Biochemist: What surface does this nanobody cover on the response regulator MprA from Pirellulaceae? These are the starting sequences, numbered sequentially rather than by an antibody scheme.

Target: MNTILLIDDDELDQYLCSRVFKRSGLSLNLLTASDGVEALELLSDTERCPDLILLDINMPRMNGLEFLTEFSKFEHRDLPVIVMLTSSDQRSDREAAMKHPAVKDYFLKPLCKEMIEKLVSLVQAAKADVEAKEQE

Nanobody: QVKLQESGGGLVQPGESLTLSCAVSVRVSDAAPIGWYRQAPGKQREMVASIFSSGRLLYLDSVKGRFTVSRDNTKNTVKLQMNSLKPEDTAIYYCNAIFRRRGVWDEYWGQGTQVTVSS

This is the structural model for those sequences.
């Protein structure tokens, strides 16, 4: 797990996540976007795709569920893994997000160390699947 | 290159006040967040006060009501007013700023200024 895109409009939440990742000791590249529109622009303009997207729901211009709809229009392999990281605990939001195949889990804020361990495992599993397909 | 330069530290008695200032070599309004950290001997560096681009302020609980962070966009400075200083406030105080450039968080630190409150 090398590159993470955090999509969240709240500067404090972005800051707190950056501190949790820094304390984890993992050597990571953290990218951030403040809404779904900025996120799609970063994903189209970067030479390196993220391994993981952490996605909030409540954002201006393009919220997290709208982002998932736009993102699903493009053909994707097993990467990036998407994990929701949001303050919403509504079942309708969870159900809508989890319908997307790229979405692997749904976490409630705040980000914690145990969640990082799960994120690493999800990315490792997805990388193993990509590598297995390339050997075929 | 972004440069941060702190000033205003020193030796004071308990109950006295100090004002720290941080000069920023670029537009201070482009930083989010910007503020102050401190590090006491043998302890980890901790956030003291921060200003976010929305104007939201965040303070360490132990300094709330005593410390005030402010930003002057005209002078490109961030200040920390420290009132009712206690020996527990003794530390090196660092200016810290984060700039976002094409999604990447660029973090900068000053050299630090010593604040010593005699016990």
């Amino acid at each position: 797990m090398n590159t993470i895109l955090l999509i969240d409009d709240d500067e404090l939440d972005q800051y707190l996540c950056s501190r949790v990742f820094k304390r984890s000791g993992l050597s990571l590249n953290l990218l951030t976007a403040s809404d779904g529109v900025e996120a799609l622009e970063l994903l189209s303009d970067t030479e390196r795709c993220p391994d993981l997207i952490l996605l909030d729901i409540n954002m201006p211009r393009m919220n997290g569920l709208e982002f998932l709809t736009e993102f699903s229009k493009f053909e994707h392999r097993d990467l990036p893994v998407i994990v929701m990281l949001t303050s919403s605990d509504q079942r309708s939001d969870r159900e809508a997000a989890m319908k997307h195949p790229a979405v692997k889990d749904y976490f409630l804020k705040p980000l914690c160390k145990e969640m990082i361990e799960k994120l690493v495992s999800l990315v490792q599993a997805a990388k193993a699947d990509v590598e297995a397909k390339e050997q075929e | 290159q972004v440069k941060l330069q702190e000033s205003g530290g020193g030796l004071v008695q308990p109950g006295e006040s100090l004002t720290l200032s941080c000069a920023v070599s670029v537009r201070v309004s482009d930083a989010a967040p910007i503020g102050w950290y401190r590090q006491a001997p043998g302890k980890q560096r901790e956030m003291v006060a921060s200003i976010f681009s929305s104007g939201r302020l965040l303070y360490l609980d132990s300094v709330k009501g005593r410390f005030t962070v402010s930003r002057d966009n005209t002078k490109n400075t961030v200040k920390l007013q420290m009132n009712s200083l206690k020996p527990e406030d003794t530390a090196i105080y660092y200016c810290n700023a984060i700039f976002r450039r094409r999604g990447v968080w660029d973090e900068y630190w000053g050299q630090g200024t010593q604040v010593t409150v005699s016990s």

Structural biologist: It covers a helix and a neighboring strand. On the target helix, Glu11 and Leu12 meet the nanobody's CDR2, Tyr15 lies among residues from all three CDR loops, and Arg19 and Lys22 face CDR3. That loop also runs along the target strand at Leu31 and Thr32. The structures and the changes in binding all come from computation, with nothing measured at the bench. Each mutant is compared with the baseline, meaning the best design so far.

Biochemist: What does R100N do in CDR3?

Structural biologist: It is predicted to leave binding essentially unchanged. Arg100 hydrogen-bonds to the side chain and backbone of target Thr32 and forms a salt bridge with target Glu38. Asparagine keeps only the side-chain bond, so the salt bridge seems dispensable. The starting design remains the baseline.

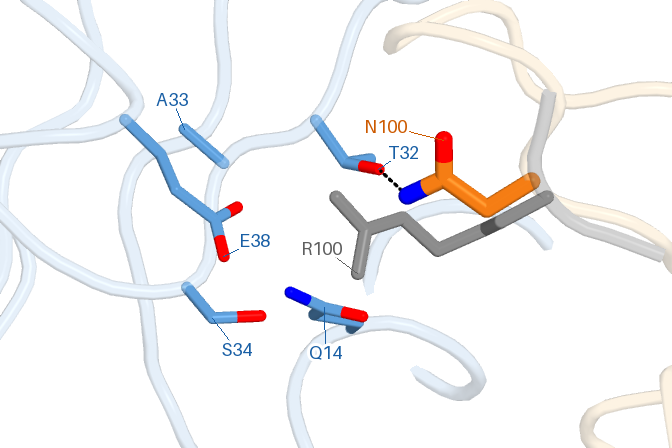
R100N near target Gln14, Thr32 and Glu38, with the old side chain gray, the new one orange and target residues blue. Throughout, dashed lines are the polar contacts of just the one model drawn; the text follows the consensus of the predictions, so the two can differ.

Biochemist: And I98Q/G103L/E107A, all in CDR3?

Structural biologist: That mutant is expected to reduce affinity sharply. In the baseline, Ile98 rests on target Tyr15, Gly103 pairs with the backbone of target Thr32, and Glu107 forms salt bridges with target Arg19 and Lys22. The mutant has no reliable placement on the target, and the blame cannot be divided among the changes.

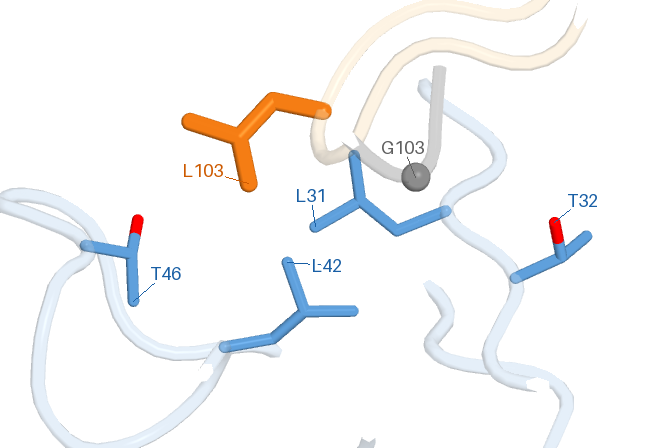
G103L laid onto the baseline pose, near target Leu31, Thr32 and Leu42.

Biochemist: How does R56Q fare in CDR2?

Structural biologist: No appreciable change in affinity is expected. Arg56 lies against target Leu12, which the shorter glutamine only grazes, while the nanobody's Arg100 picks up a hydrogen bond to target Gln14. The packing at position 56 appears to matter little, and the baseline stands.

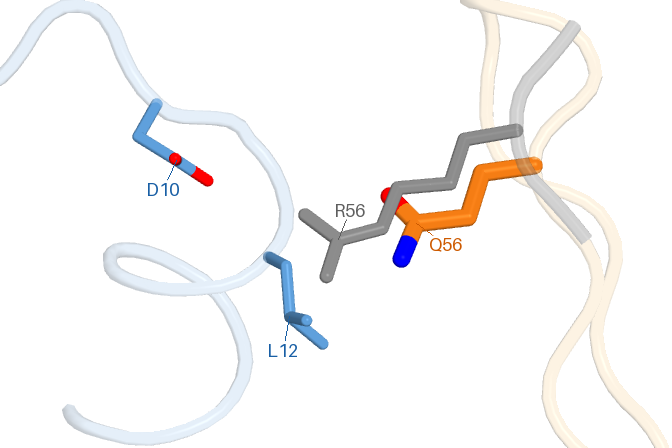
R56Q beside target Asp10 and Leu12.

Biochemist: What about E107S on its own?

Structural biologist: It is predicted to impair binding severely. Glu107 offers a negative charge to the target's positive Arg19 and Lys22. Serine is neutral and much shorter, and with it the complex has no dependable pose. I infer that those salt bridges anchor CDR3, and losing them could also account for the result with I98Q/G103L/E107A.

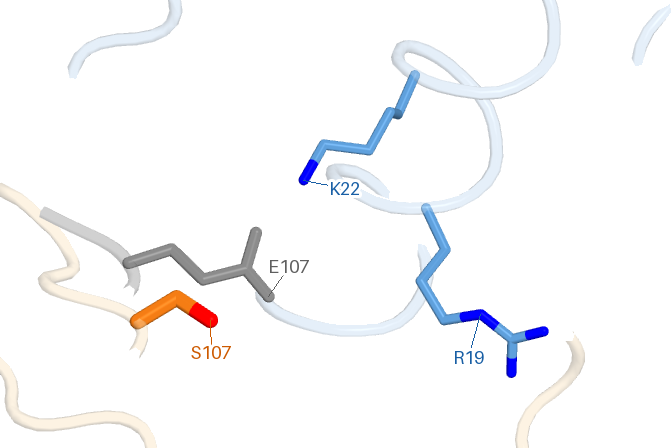
E107S with target Arg19 and Lys22.

Biochemist: What happens with G103H?

Structural biologist: Affinity is expected to fall. Histidine preserves glycine's backbone pairing with target Thr32, adds a hydrogen bond to target Glu38, and leans on both Glu38 and Leu42. The nanobody's Arg100 also gains a bond to target Gln14. These additions don't explain the loss; perhaps the loop needs glycine's conformational freedom.

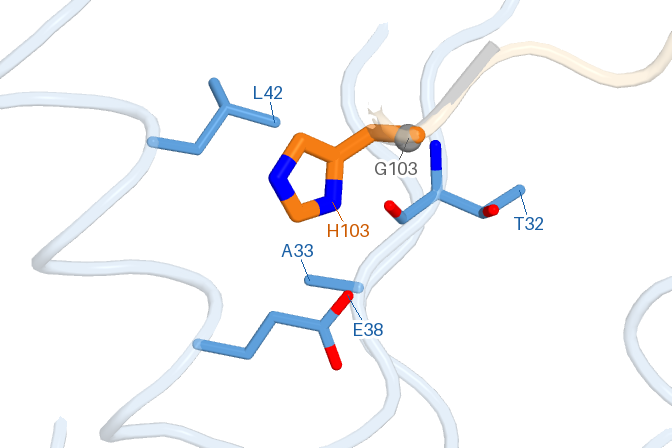
G103H among target Thr32, Glu38 and Leu42.

Biochemist: And P33S/S53R/L58D, across CDR1 and CDR2?

Structural biologist: Together they are predicted to impair binding heavily. Originally Pro33 sits against target Tyr15, Ser53 hydrogen-bonds to target Glu11 through both backbone and side chain, and Leu58 brushes target Leu12. The mutant's position is too uncertain to read new contacts. Arginine might seem a natural partner for Glu11, but this combination cannot reveal its separate effect.

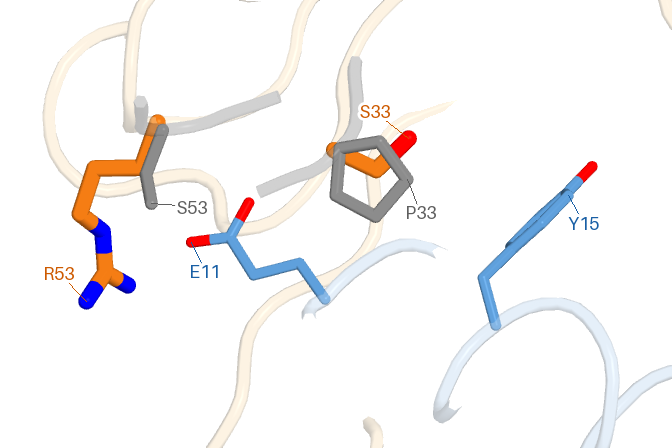
P33S and S53R laid onto the baseline pose, with target Glu11 and Tyr15.

Biochemist: What comes of W105M in CDR3?

Structural biologist: This change is predicted to improve binding. Trp105 lies between helix and strand, against target Gln14, Tyr15 and Thr32, with a hydrogen bond to Thr32. Methionine gives up that bond and settles against Ser18 and Thr32, while the nanobody's Arg100 now contacts and hydrogen-bonds to target Gln14. A slimmer side chain may fit this space more comfortably. W105M joins the baseline.

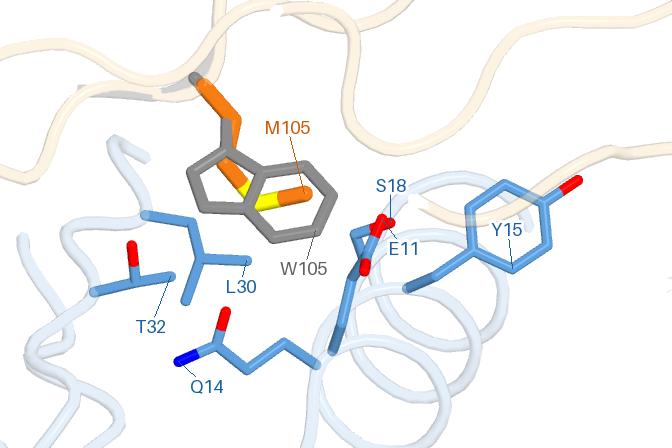
W105M amid target Gln14, Tyr15, Ser18, Leu30 and Thr32.

Biochemist: And S54D in CDR2?

Structural biologist: It is expected to enhance affinity. Ser54 hardly reaches target Glu11, and aspartate puts a negative charge near that negative side chain. Ordinarily they would repel, so the contacts don't account for the gain. The baseline now carries S54D/W105M.

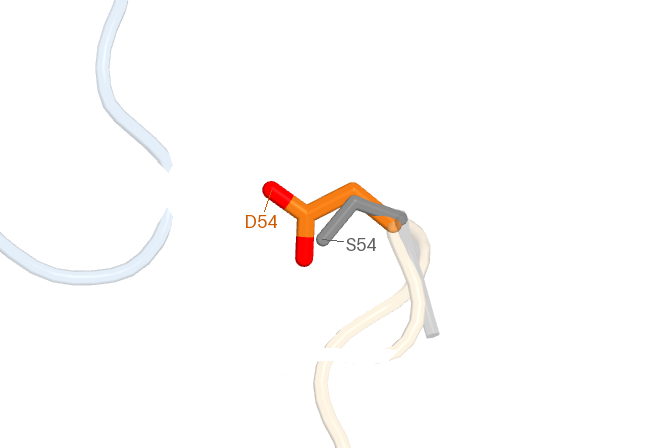
S54D, with no target residue close enough to be drawn.

Biochemist: How about F52L in the same loop?

Structural biologist: Leucine there is predicted to impair binding. The Phe52 ring spans target Glu11, Leu12 and Tyr15, whereas leucine reaches only Glu11. The nanobody's Leu58 closes in on Leu12 and its Asp54 is no longer near Glu11, but apparently neither makes up for the ring's broad, flat surface. Phe52 stays.

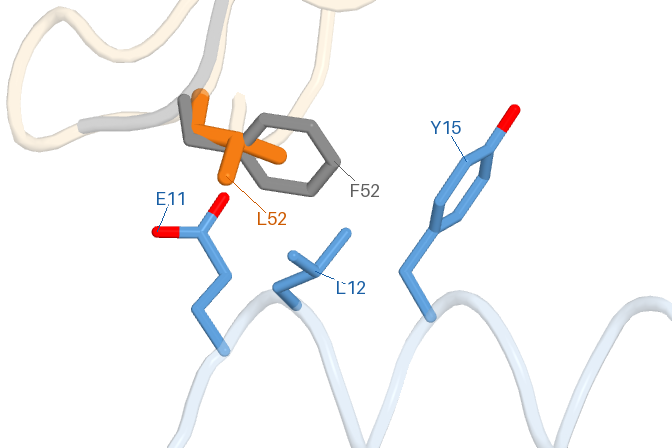
F52L facing target Glu11, Leu12 and Tyr15.

Biochemist: What is the result for P33L/S53K/E107Q?

Structural biologist: A large drop in affinity is expected. The changes fall on residues that meet target Tyr15, Glu11 and the Arg19–Lys22 pair, and no trustworthy pose emerges. Glutamine has glutamate's shape without its charge, which fits the proposed need for an acid at position 107, although the other changes could contribute too.

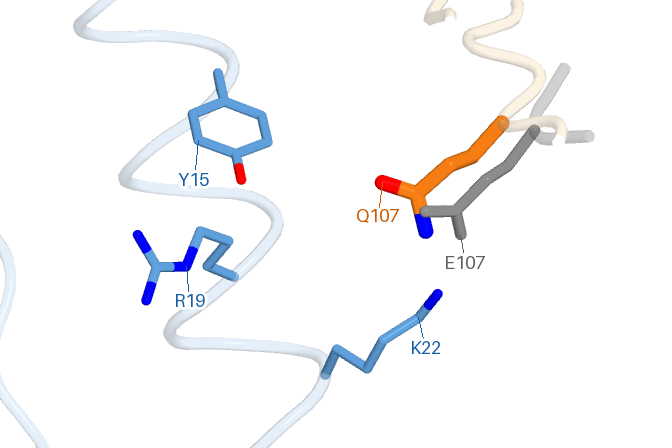
E107Q near target Tyr15, Arg19 and Lys22.

Biochemist: And D54S/R100N/M105Y?

Structural biologist: Predicted binding stays about level. Restoring Ser54 removes the like charge near target Glu11. Asn100 trades arginine's bonds to target Gln14 and the Glu11 backbone for bonds to Thr32. Tyr105 keeps methionine's contacts with target Ser18 and Thr32, adds Gln14 and Leu30, and hydrogen-bonds to the backbones of Tyr15 and Leu30. The nanobody's Val104 also meets target Leu31. Gains in CDR3 may be offset by losing Asp54, and the baseline remains S54D/W105M.

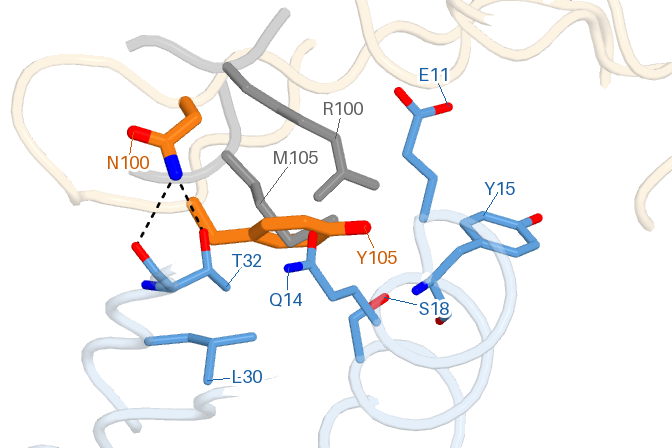
M105Y and R100N with target Gln14, Tyr15, Ser18, Leu30 and Thr32.

Biochemist: What about A32S/R100N/M105Y?

Structural biologist: That combination is predicted to improve binding. In CDR1, the nanobody's Ala32 merely touches target Glu11, while serine's hydroxyl hydrogen-bonds to it. Asn100 and Tyr105 make the same contacts as in the previous mutant, and the nanobody's Leu58 and Val104 pack against target Leu12 and Leu31, respectively. This mutant differs from the previous one in having both Ser32 and Asp54, so no single change earns the credit. All three enter the baseline, alongside Asp54.

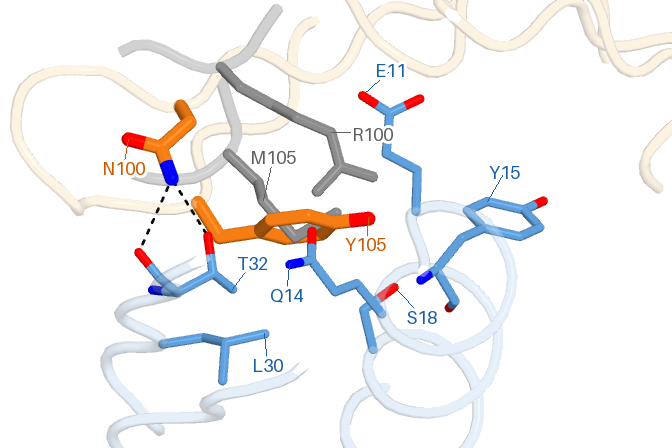
M105Y and R100N near target Glu11, Gln14, Tyr15, Ser18, Leu30 and Thr32.

Biochemist: What does S32N do in CDR1?

Structural biologist: It is expected to reduce affinity. Asparagine still touches target Glu11 but lacks serine's hydrogen bond to it. Both side chains can donate such a bond, so length and geometry probably matter more than polarity alone. Ser32 is retained.

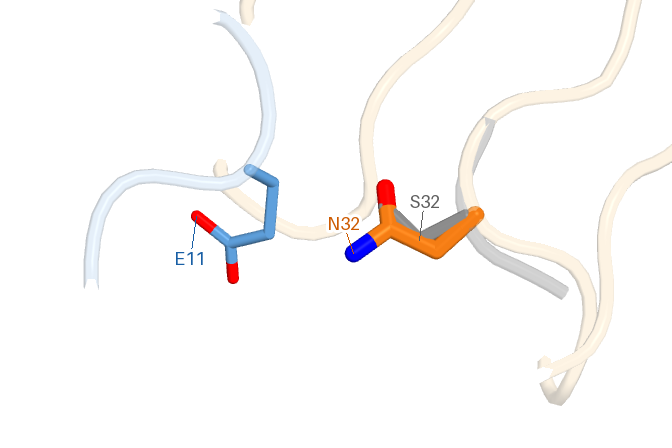
S32N next to target Glu11.

Biochemist: And S53H/N100H/R102K?

Structural biologist: The prediction is impaired binding. His53 keeps the backbone bond to target Glu11 but loses the one from serine's hydroxyl. His100 bonds to the side chain of target Thr32 but no longer to its backbone. Arg102's backbone bond to target Arg48 disappears, with lysine only skimming Arg48 and Leu42. The nanobody's Tyr105 also loses its hold on target Gln14 and the Tyr15 backbone, and its Asp54 ends up farther from Glu11. The lost bonds plausibly add up, but I cannot single out one change.

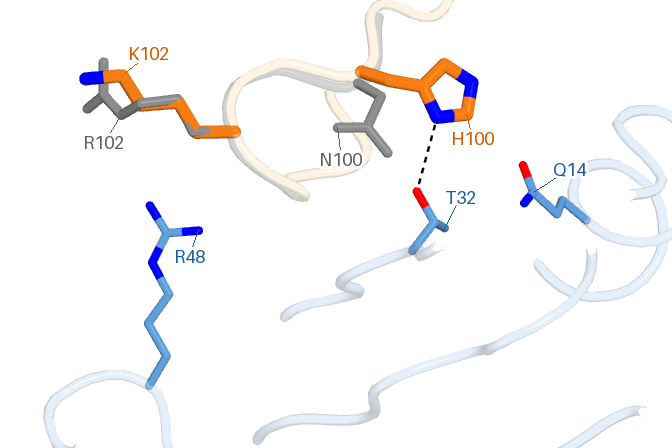
N100H and R102K with target Gln14, Thr32 and Arg48.

Biochemist: How does I98F compare?

Structural biologist: Affinity is expected to hold roughly steady. Isoleucine and phenylalanine both pack against target Tyr15, and the nanobody's Tyr105 exchanges its hydrogen bond to the Tyr15 backbone for packing on that residue. Either hydrophobic side chain seems adequate, and the baseline keeps Ile98.

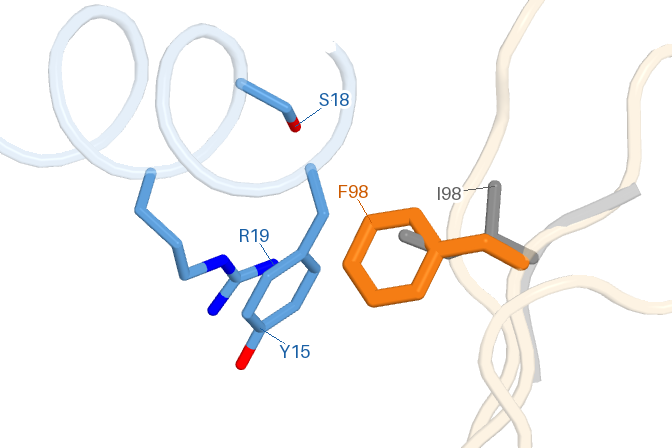
I98F beside target Tyr15, Ser18 and Arg19.

Biochemist: And G103M?

Structural biologist: Methionine is predicted to impair binding. It maintains glycine's backbone pairing with target Thr32 and reaches target Leu42, but the nanobody's Asn100 loses its bond to the Thr32 backbone. As with histidine, touching Leu42 brings no net benefit, which suggests that a bulky side chain here disturbs the loop. Gly103 remains.

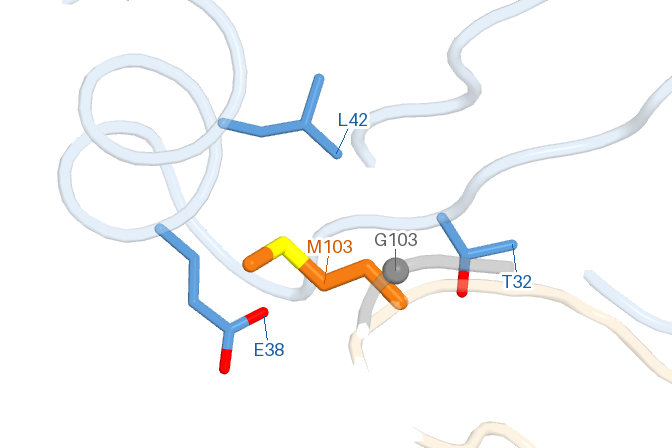
G103M near target Thr32, Glu38 and Leu42.

Biochemist: What happens with F52W?

Structural biologist: It is expected to reduce affinity greatly. Tryptophan covers target Glu11, Leu12 and Tyr15, just as phenylalanine does. However, the nanobody's framework Tyr37 loses a hydrogen bond to target Arg19, and its Asn100 loses the one to the target's Thr32 backbone. The larger ring may push the partners out of alignment. Taken with F52L, this suggests a site sized for phenylalanine.

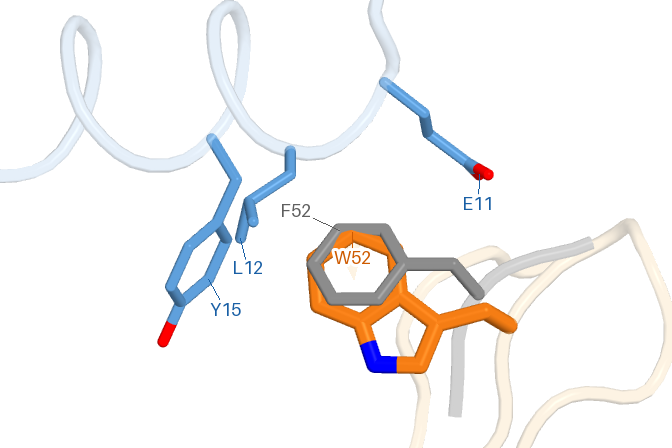
F52W against target Glu11, Leu12 and Tyr15.

Biochemist: And P33L by itself?

Structural biologist: Binding is predicted to be strongly impaired. Leucine lies against target Tyr15, as proline does, but the nanobody's Ser32 no longer bonds to target Glu11, and its Tyr105 no longer bonds to the Tyr15 backbone. Proline's compact, rigid ring probably holds CDR1 in shape, a role that neither leucine nor the earlier serine could fill. Pro33 stays.

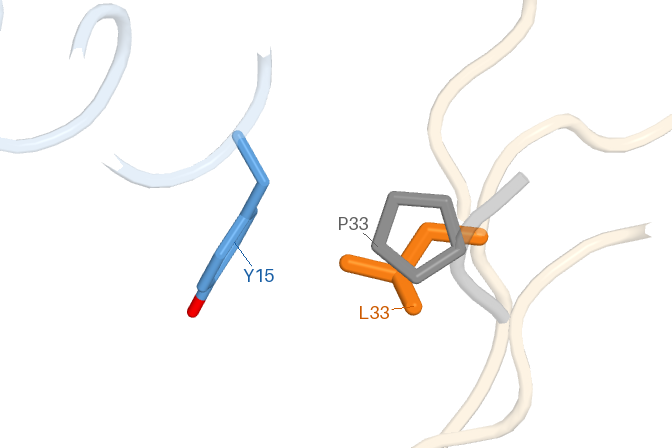
P33L beside target Tyr15.

Biochemist: Which design comes out best overall?

Structural biologist: The one carrying A32S/S54D/R100N/W105Y relative to the start. It is expected to have much higher affinity, and its modelled interface is confident.

Final nanobody: QVKLQESGGGLVQPGESLTLSCAVSVRVSDASPIGWYRQAPGKQREMVASIFSDGRLLYLDSVKGRFTVSRDNTKNTVKLQMNSLKPEDTAIYYCNAIFNRRGVYDEYWGQGTQVTVSS

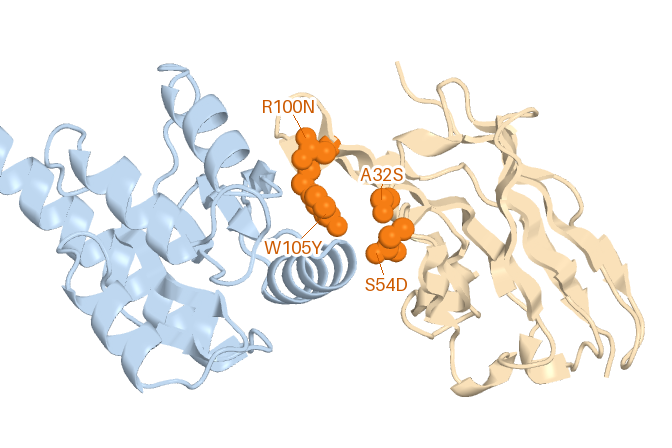
The final complex, with the target pale blue, the nanobody pale orange and side chains that differ from the start as orange spheres.

Biochemist: So what does this target want from a binder?

Structural biologist: The predictions favor an acid at nanobody position 107, facing target Arg19 and Lys22, and a closely fitted hydrophobic surround for target Tyr15: proline at 33, phenylalanine at 52, and isoleucine or phenylalanine at 98. At target Glu11 they favor small hydroxyl donors, with the case clearer for the nanobody's Ser32 than for its Ser53. Aspartate at 54 is also preferred, for no evident reason.

Along the target strand, they favor glycine at 103 pairing with Thr32, and methionine or, in combination with other changes, tyrosine at 105 reaching across to the helix. Positions 56 and 100 tolerate a neutral amide in place of arginine. The things to avoid are removing the charge at 107, replacing Pro33, resizing Phe52, and adding bulk at 103, even when the new side chain makes extra contacts.